# A nanobody against a cyclic nucleotide-binding domain

The target was a cyclic nucleotide-binding domain-containing protein from Actinomycetes. Its site combined largely uncharged strands, neighbouring helices and an acidic loop.

Target sequence: MSHESLPQFLAKIDLFQGLSQDTLSDLIARGTTLTIPAGQHAVDQGANDAGLQVVLEGSAEVTVNGADRTPLGPGDYFGEISLVDGLPRSATVVAGPDGLTTFALSSLAFAPVVKENPHVAQALLKALTARIRSLEAKN

Starting nanobody: QVQLVETGGGLVQPGGSLRLSCTASGFTRGSNIFTWYRQAPGKQRELVAVITNPFGFENYTDSVRGRFTISRDNTKNMVYLQMNSLKPEDTAVYYCNVLLSTSWGQGTQVTVSS

Folding the sequences together gives this model.
Amino acid sequence: MSHESLPQFLAKIDLFQGLSQDTLSDLIARGTTLTIPAGQHAVDQGANDAGLQVVLEGSAEVTVNGADRTPLGPGDYFGEISLVDGLPRSATVVAGPDGLTTFALSSLAFAPVVKENPHVAQALLKALTARIRSLEAKN
Amino acid sequence: QVQLVETGGGLVQPGGSLRLSCTASGFTRGSNIFTWYRQAPGKQRELVAVITNPFGFENYTDSVRGRFTISRDNTKNMVYLQMNSLKPEDTAVYYCNVLLSTSWGQGTQVTVSS
């Protein structure tokens, strides 16, 4: 179990690298920590405001159109695509066998940070393109 | 299971005010994100306002900023939406929700008409 503070943990995530400590503290104040029991849904496919969730502990099992994807662990995040396109997202996320703890931000809480910090928008684009390349590399 | 009950809607003239109430139950208490949405006929449901536990961060979609105020009563698991300076374009069914809920209440109808 990490003794790391939430600001220290978030600072290591690609989306948040380069953000000032004041900005990270503001983000933390805008969000909430959720504990999701094993097997419970964190996001249903088609939901229109799951916002961003960052995995703090445990694991998240991801399915897209009925197909399983690689589980997410601490430091990974989900729900970020809807911040970019404003559409309901195409994945279902379920807490893994040991449960799931996330830090969650509404789109209304995170969107101003993206607007005020253009490198966050670029980090989102990099994460999305990496995901597309991963899908192409399965061949 | 999360259960959501919205009340307080009604018919009001332009410029009027209404206060909506939301009772949310069946979710893990403590940290959470409470949201108001609205859906006008023939349109998609849209985000209106958010309030976040425990620090009380609140924000609003641009069309309601300065006119609507979200608030909560943590002792009663109640969330409110104070709507002032209402306009005909605010006419919609209003829904509350809480993060992780996949179910919706019946909503409460707000009609702004002269």

Numbering ran sequentially along each chain, without an antibody scheme. Every structure and outcome here was a computed view of the interface, not a laboratory result.

Initially, the binder's CDR2 lay against target Ala29, Arg30 and Leu108, CDR1 met target Thr32, and CDR3 reached target Leu34 and Asp44. Each mutant was compared with its parent, the best design up to that point.

## CDR1, CDR2 and the target's helices

With S31K+V50Q+N53D made, recognition of the target was predicted to deteriorate sharply. Binder Val50 had rested on target Leu108, while the other two positions only grazed the site. The mutant had no reliable pose, perhaps because polar glutamine suited that leucine poorly.

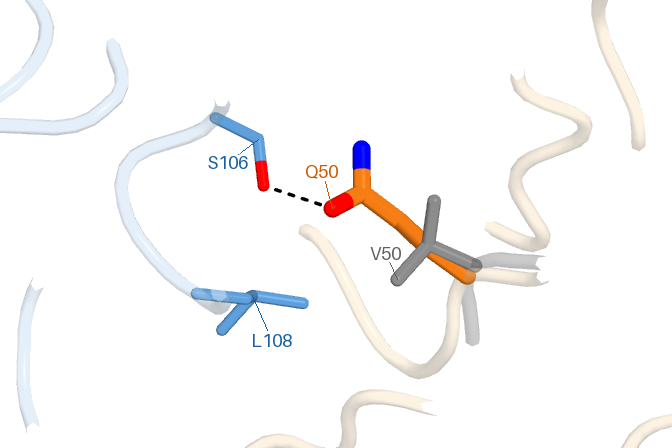
V50Q near target Ser106 and Leu108, with the old side chain gray, the new one orange and target residues blue. Dashes in these pictures mark polar contacts in a single prediction; the text follows the consensus of the predictions, so the two can differ.

I33L+T52E was worth a look because it greatly impaired predicted binding. Binder Ile33 had contacted target Thr32 and Ala104, and binder Thr52 had hydrogen-bonded to the backbone of target Arg30. No convincing complex emerged. A glutamate side chain cannot donate that bond, which may have contributed.

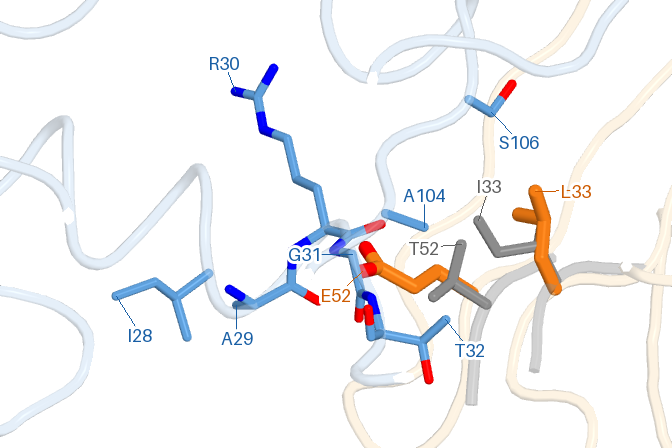
I33L+T52E on the parent's pose, near target Arg30, Thr32 and Ala104.

As far as predicted binding went, S31R+F57L was highly detrimental. Binder Ser31 had been marginal, but Phe57 had lain against target Arg30 and Ala109. Leucine lacks a flat face to lay along arginine, although the mutant's placement was too uncertain to confirm this explanation.

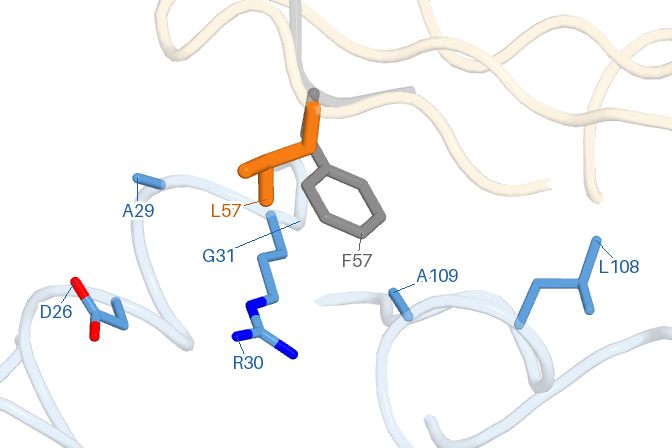
F57L on the parent's pose, beside target Arg30 and Ala109.

Once V50Q+T52L was introduced, modelled recognition fell steeply, leaving no dependable pose. The pair put a polar group beside target Leu108 and removed the hydroxyl near the backbone of target Arg30. Either mismatch could have been responsible.

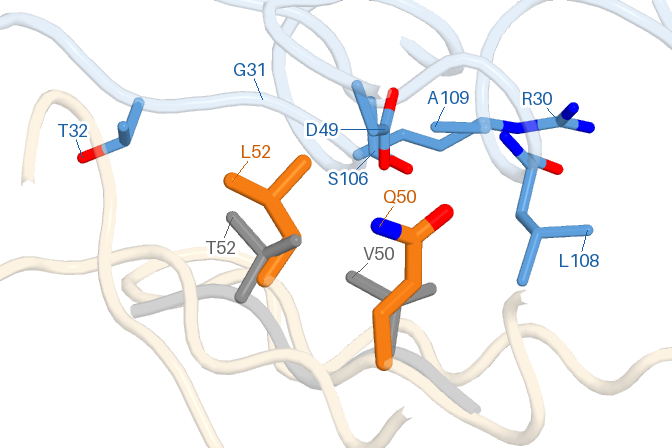
V50Q+T52L on the parent's pose, near target Arg30 and Leu108.

N32Y+F57L merited attention because it severely weakened predicted binding. Binder Asn32 had only brushed target Thr32 and Leu34, and the mutant could not be placed reliably. The recurring loss of the ring against target Arg30 was suggestive, but the bulky tyrosine might also have interfered.

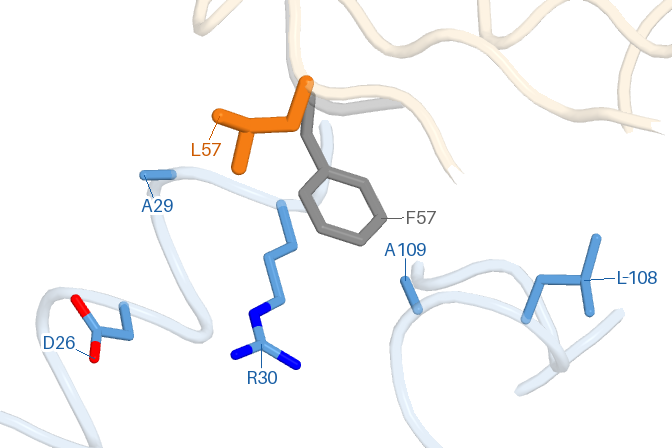
F57L on the parent's pose, with target Ala29, Arg30 and Ala109.

## The margins of CDR2 and CDR3

For predicted binding, N53L+T102S was beneficial, and this mutant became the parent. Binder Asn53 had skimmed target Gly31 and Thr32, and binder Thr102 had touched target Asp44. Neither new residue held a steady contact, so local chemistry did not explain the gain. The pose shifted, however: binder Leu99 moved from target Leu34 and Ala50 to Leu105 and Ser106, and binder Leu100 reached target Asp49.

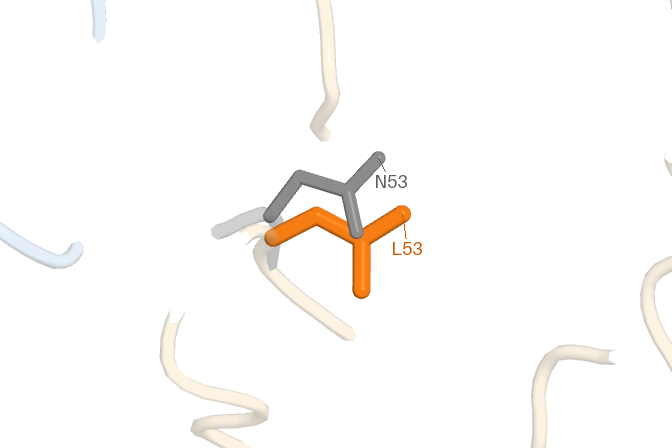
N53L, with the earlier binder laid onto the new pose.

When F57L+L100F+S102D was made, expected recognition deteriorated greatly, and no credible pose remained. Besides losing the ring beside target Arg30, the binder enlarged Leu100, which had fitted against target Leu34, Asp49 and Gln53. The new aspartate may also have been repelled by the target's acidic loop.

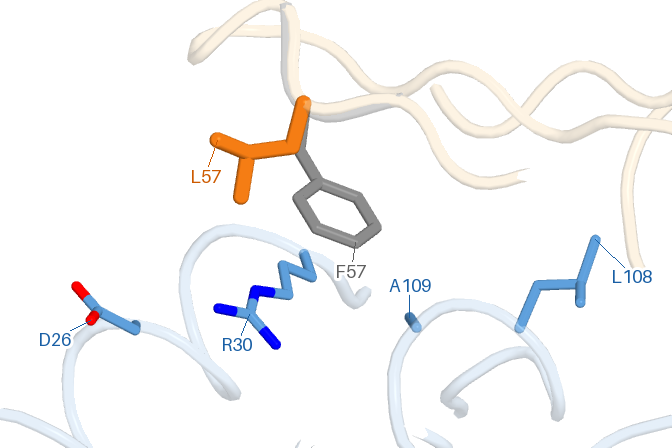
F57L on the parent's pose, near target Asp26, Arg30 and Ala109.

## The central strands and their flanks

S31L+I33Y deserved a look because it strongly impaired modelled binding. Binder Ser31 had scarcely met target Thr32, whereas binder Ile33 had sat against target Gly31 and Thr32. Tyrosine may have been too large there, though no trustworthy pose was available to show it.

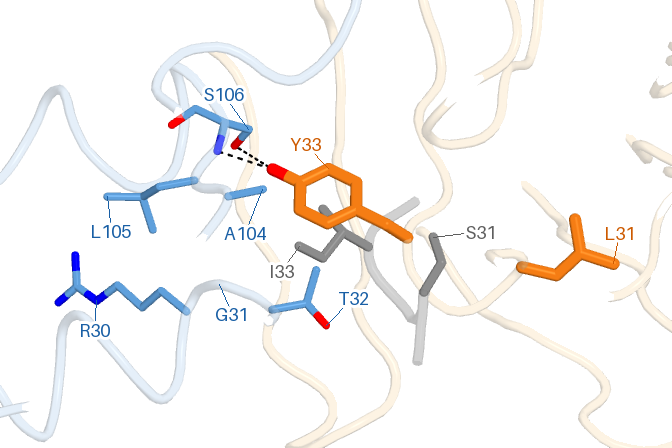
S31L+I33Y near target Gly31, Thr32 and Ala104.

In terms of predicted binding, I33W+F57D was very harmful. Binder Trp33 reached target Ala104, Leu105 and Ser106, while binder Asp57 kept target Arg30 but lost Ala109. The pose shifted, and binder Val50, Thr52 and Phe55 lost their packing against target Leu108, Arg30 and Ala29, respectively. The added strand contacts apparently could not compensate for loosening CDR2.

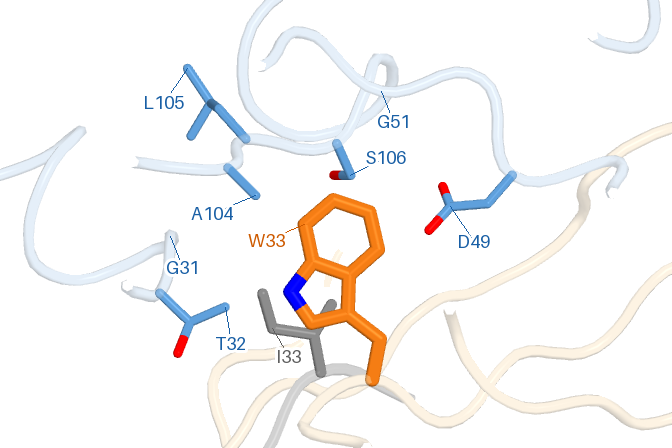
I33W beside target Thr32, Ala104, Leu105 and Ser106.

With V50I+F57P+L100W in place, recognition was predicted to decline drastically, and the binder found no well-defined position. Isoleucine added bulk beside target Leu108, as did tryptophan beside target Leu34 and Gln53. Proline replaced the ring against target Arg30 and could have distorted CDR2.

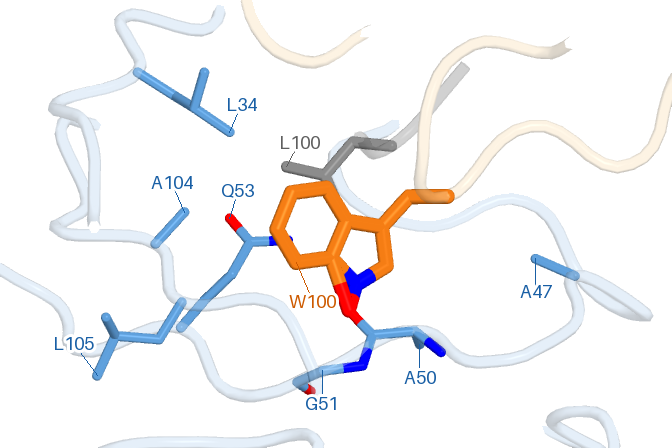
L100W near target Leu34, Gly51 and Gln53.

R29Y+F57M+L100Y was worth examining because it improved predicted binding, and all three replacements were carried forward. Binder Tyr100 kept leucine's contacts with target Leu34 and Gln53 and added a hydrogen bond to the backbone of target Gly51. Flexible binder Met57 lay along target Ala29 and Arg30, so a ring was not essential there. Binder Tyr29 brushed target Thr35, Gln40 and His41, where arginine had held no stable contact. No single replacement could be credited.

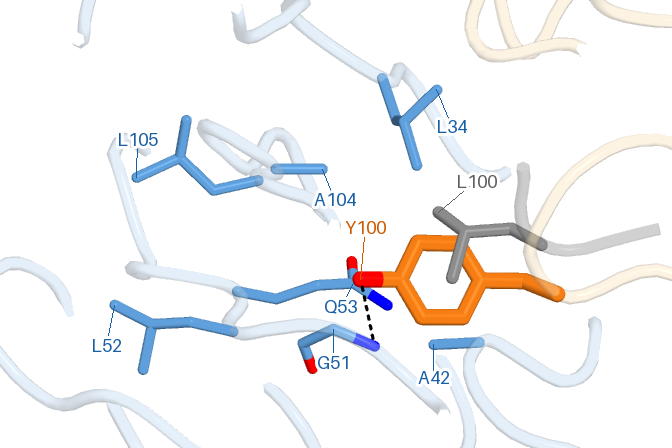
L100Y among target Leu34, Gly51, Leu52 and Gln53.

## CDR3 and the far end of CDR2

As for modelled binding, L59 and F99 in N59L+L99F were strongly detrimental. Binder Leu59 retained asparagine's packing but not its hydrogen bond to target Arg30. Binder Phe99 spread beyond target Ser106 to Asp49, Gln53 and their neighbours. Meanwhile, binder Glu58 and Tyr100 lost their bonds to target Arg30 and Gly51, suggesting that broader packing did not repay the polar losses.

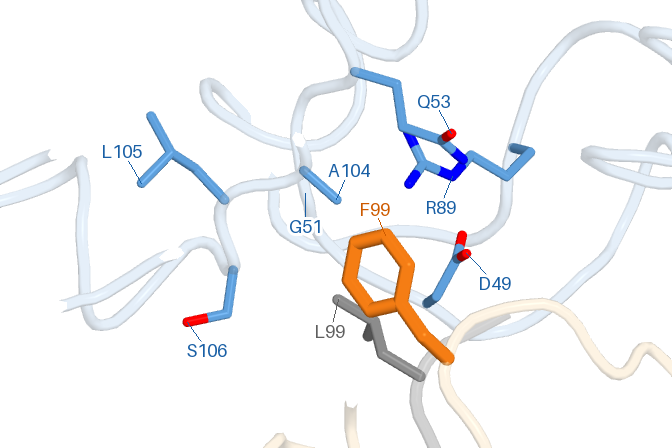
L99F near target Asp49, Gln53 and Ser106.

After E58Q+Y100E, predicted recognition was far poorer, with no reliable pose. Binder Glu58 had bonded to target Arg30 through its backbone, which glutamine could also offer. The likelier problem was exchanging the ring against target Leu34 for a negative charge near the acidic loop.

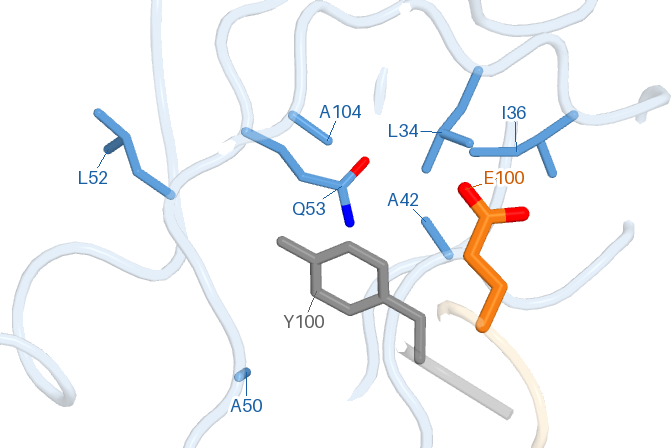
Y100E on the parent's pose, near target Leu34 and Gln53.

S31A+E58T merited a look because it strengthened predicted binding, making this mutant the parent. Binder Ala31 gave up a faint contact with target Leu34, and binder Thr58 preserved the backbone bond to target Arg30. The benefit seemed indirect: binder Tyr29 gained packing on target Ile36 and a bond to the His41 backbone, and binder Asn32 settled against target Leu34, although binder Tyr100 lost its bond to target Gly51.

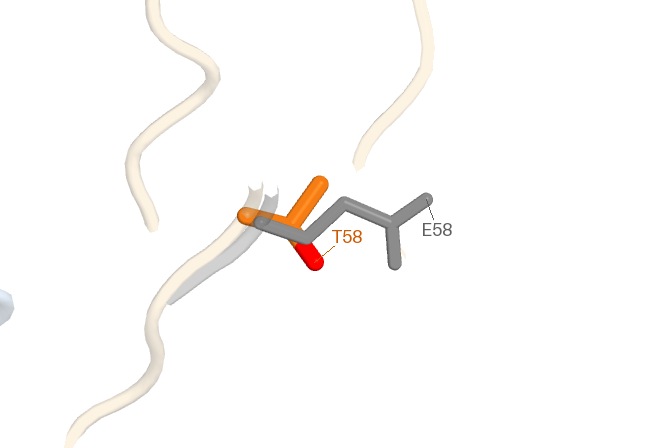
E58T, with no target residue close enough to be drawn.

## Contacts with the helix and the acidic loop

As far as expected binding went, F55S+S102M was detrimental. Binder Ser55 traded packing on target Ala29 for a hydrogen bond to its backbone. Binder Ser102 had by now formed a hydrogen bond to target Asp44, whereas methionine merely lay against target Val43 and Asp44. Either exchange might have explained the decline.

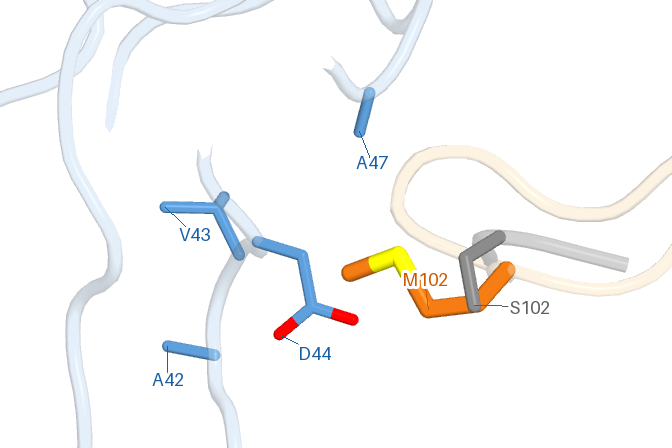
S102M beside target Val43 and Asp44.

With I33V+F55L+Y100D made, recognition was expected to worsen greatly, and no dependable complex appeared. Smaller side chains now faced target Thr32 and Ala29. Binder Tyr100 had contacted target Leu34, Val43 and Asp49, so aspartate probably sacrificed packing while bringing like charges together.

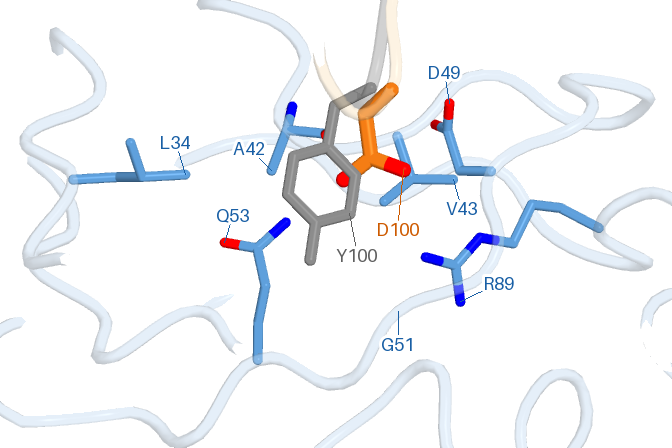
Y100D on the parent's pose, near target Leu34, Val43 and Asp49.

## The whole interface

The best design carried R29Y+S31A+N53L+F57M+E58T+L100Y+T102S. It was predicted to bind far better than the start, with moderate confidence in its interface.

Final nanobody: QVQLVETGGGLVQPGGSLRLSCTASGFTYGANIFTWYRQAPGKQRELVAVITLPFGMTNYTDSVRGRFTISRDNTKNMVYLQMNSLKPEDTAVYYCNVLYSSSWGQGTQVTVSS

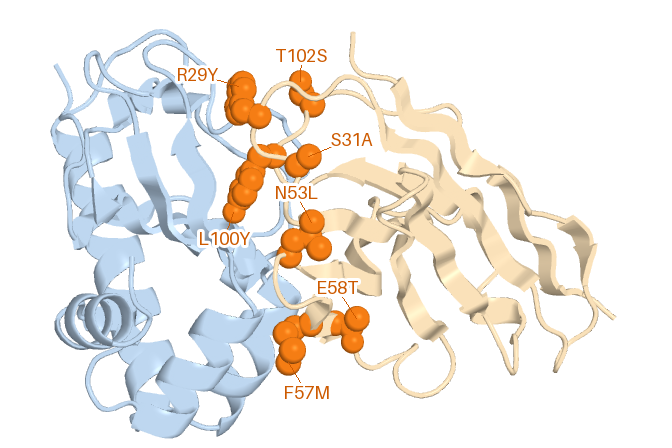
The final complex, with the target pale blue, the binder pale orange and side chains differing from the start as orange spheres.

Because replacements always came in groups, individual preferences remained inferences. Against the target's helices, the predictions favored hydrophobic binder Leu47, Val50, Phe55 and Met57, with hydrogen bonds to target Arg30 from binder Thr52, Asn59 and the backbone at 58. Binder Asp62 added a salt bridge to target Lys115.

Across the strands and acidic loop, they favored medium-sized aliphatic side chains at binder positions 33 and 99, and a small hydroxyl residue at 102. Tyrosines at binder positions 29 and 100 combined packing with hydrogen bonds to the backbones of target His41 and Leu52. The predictions argued against aromatics at binder positions 33 and 99, acids at 100 and 102, glutamine at 50, and losing the hydrogen-bonding side chains at 52 and 59.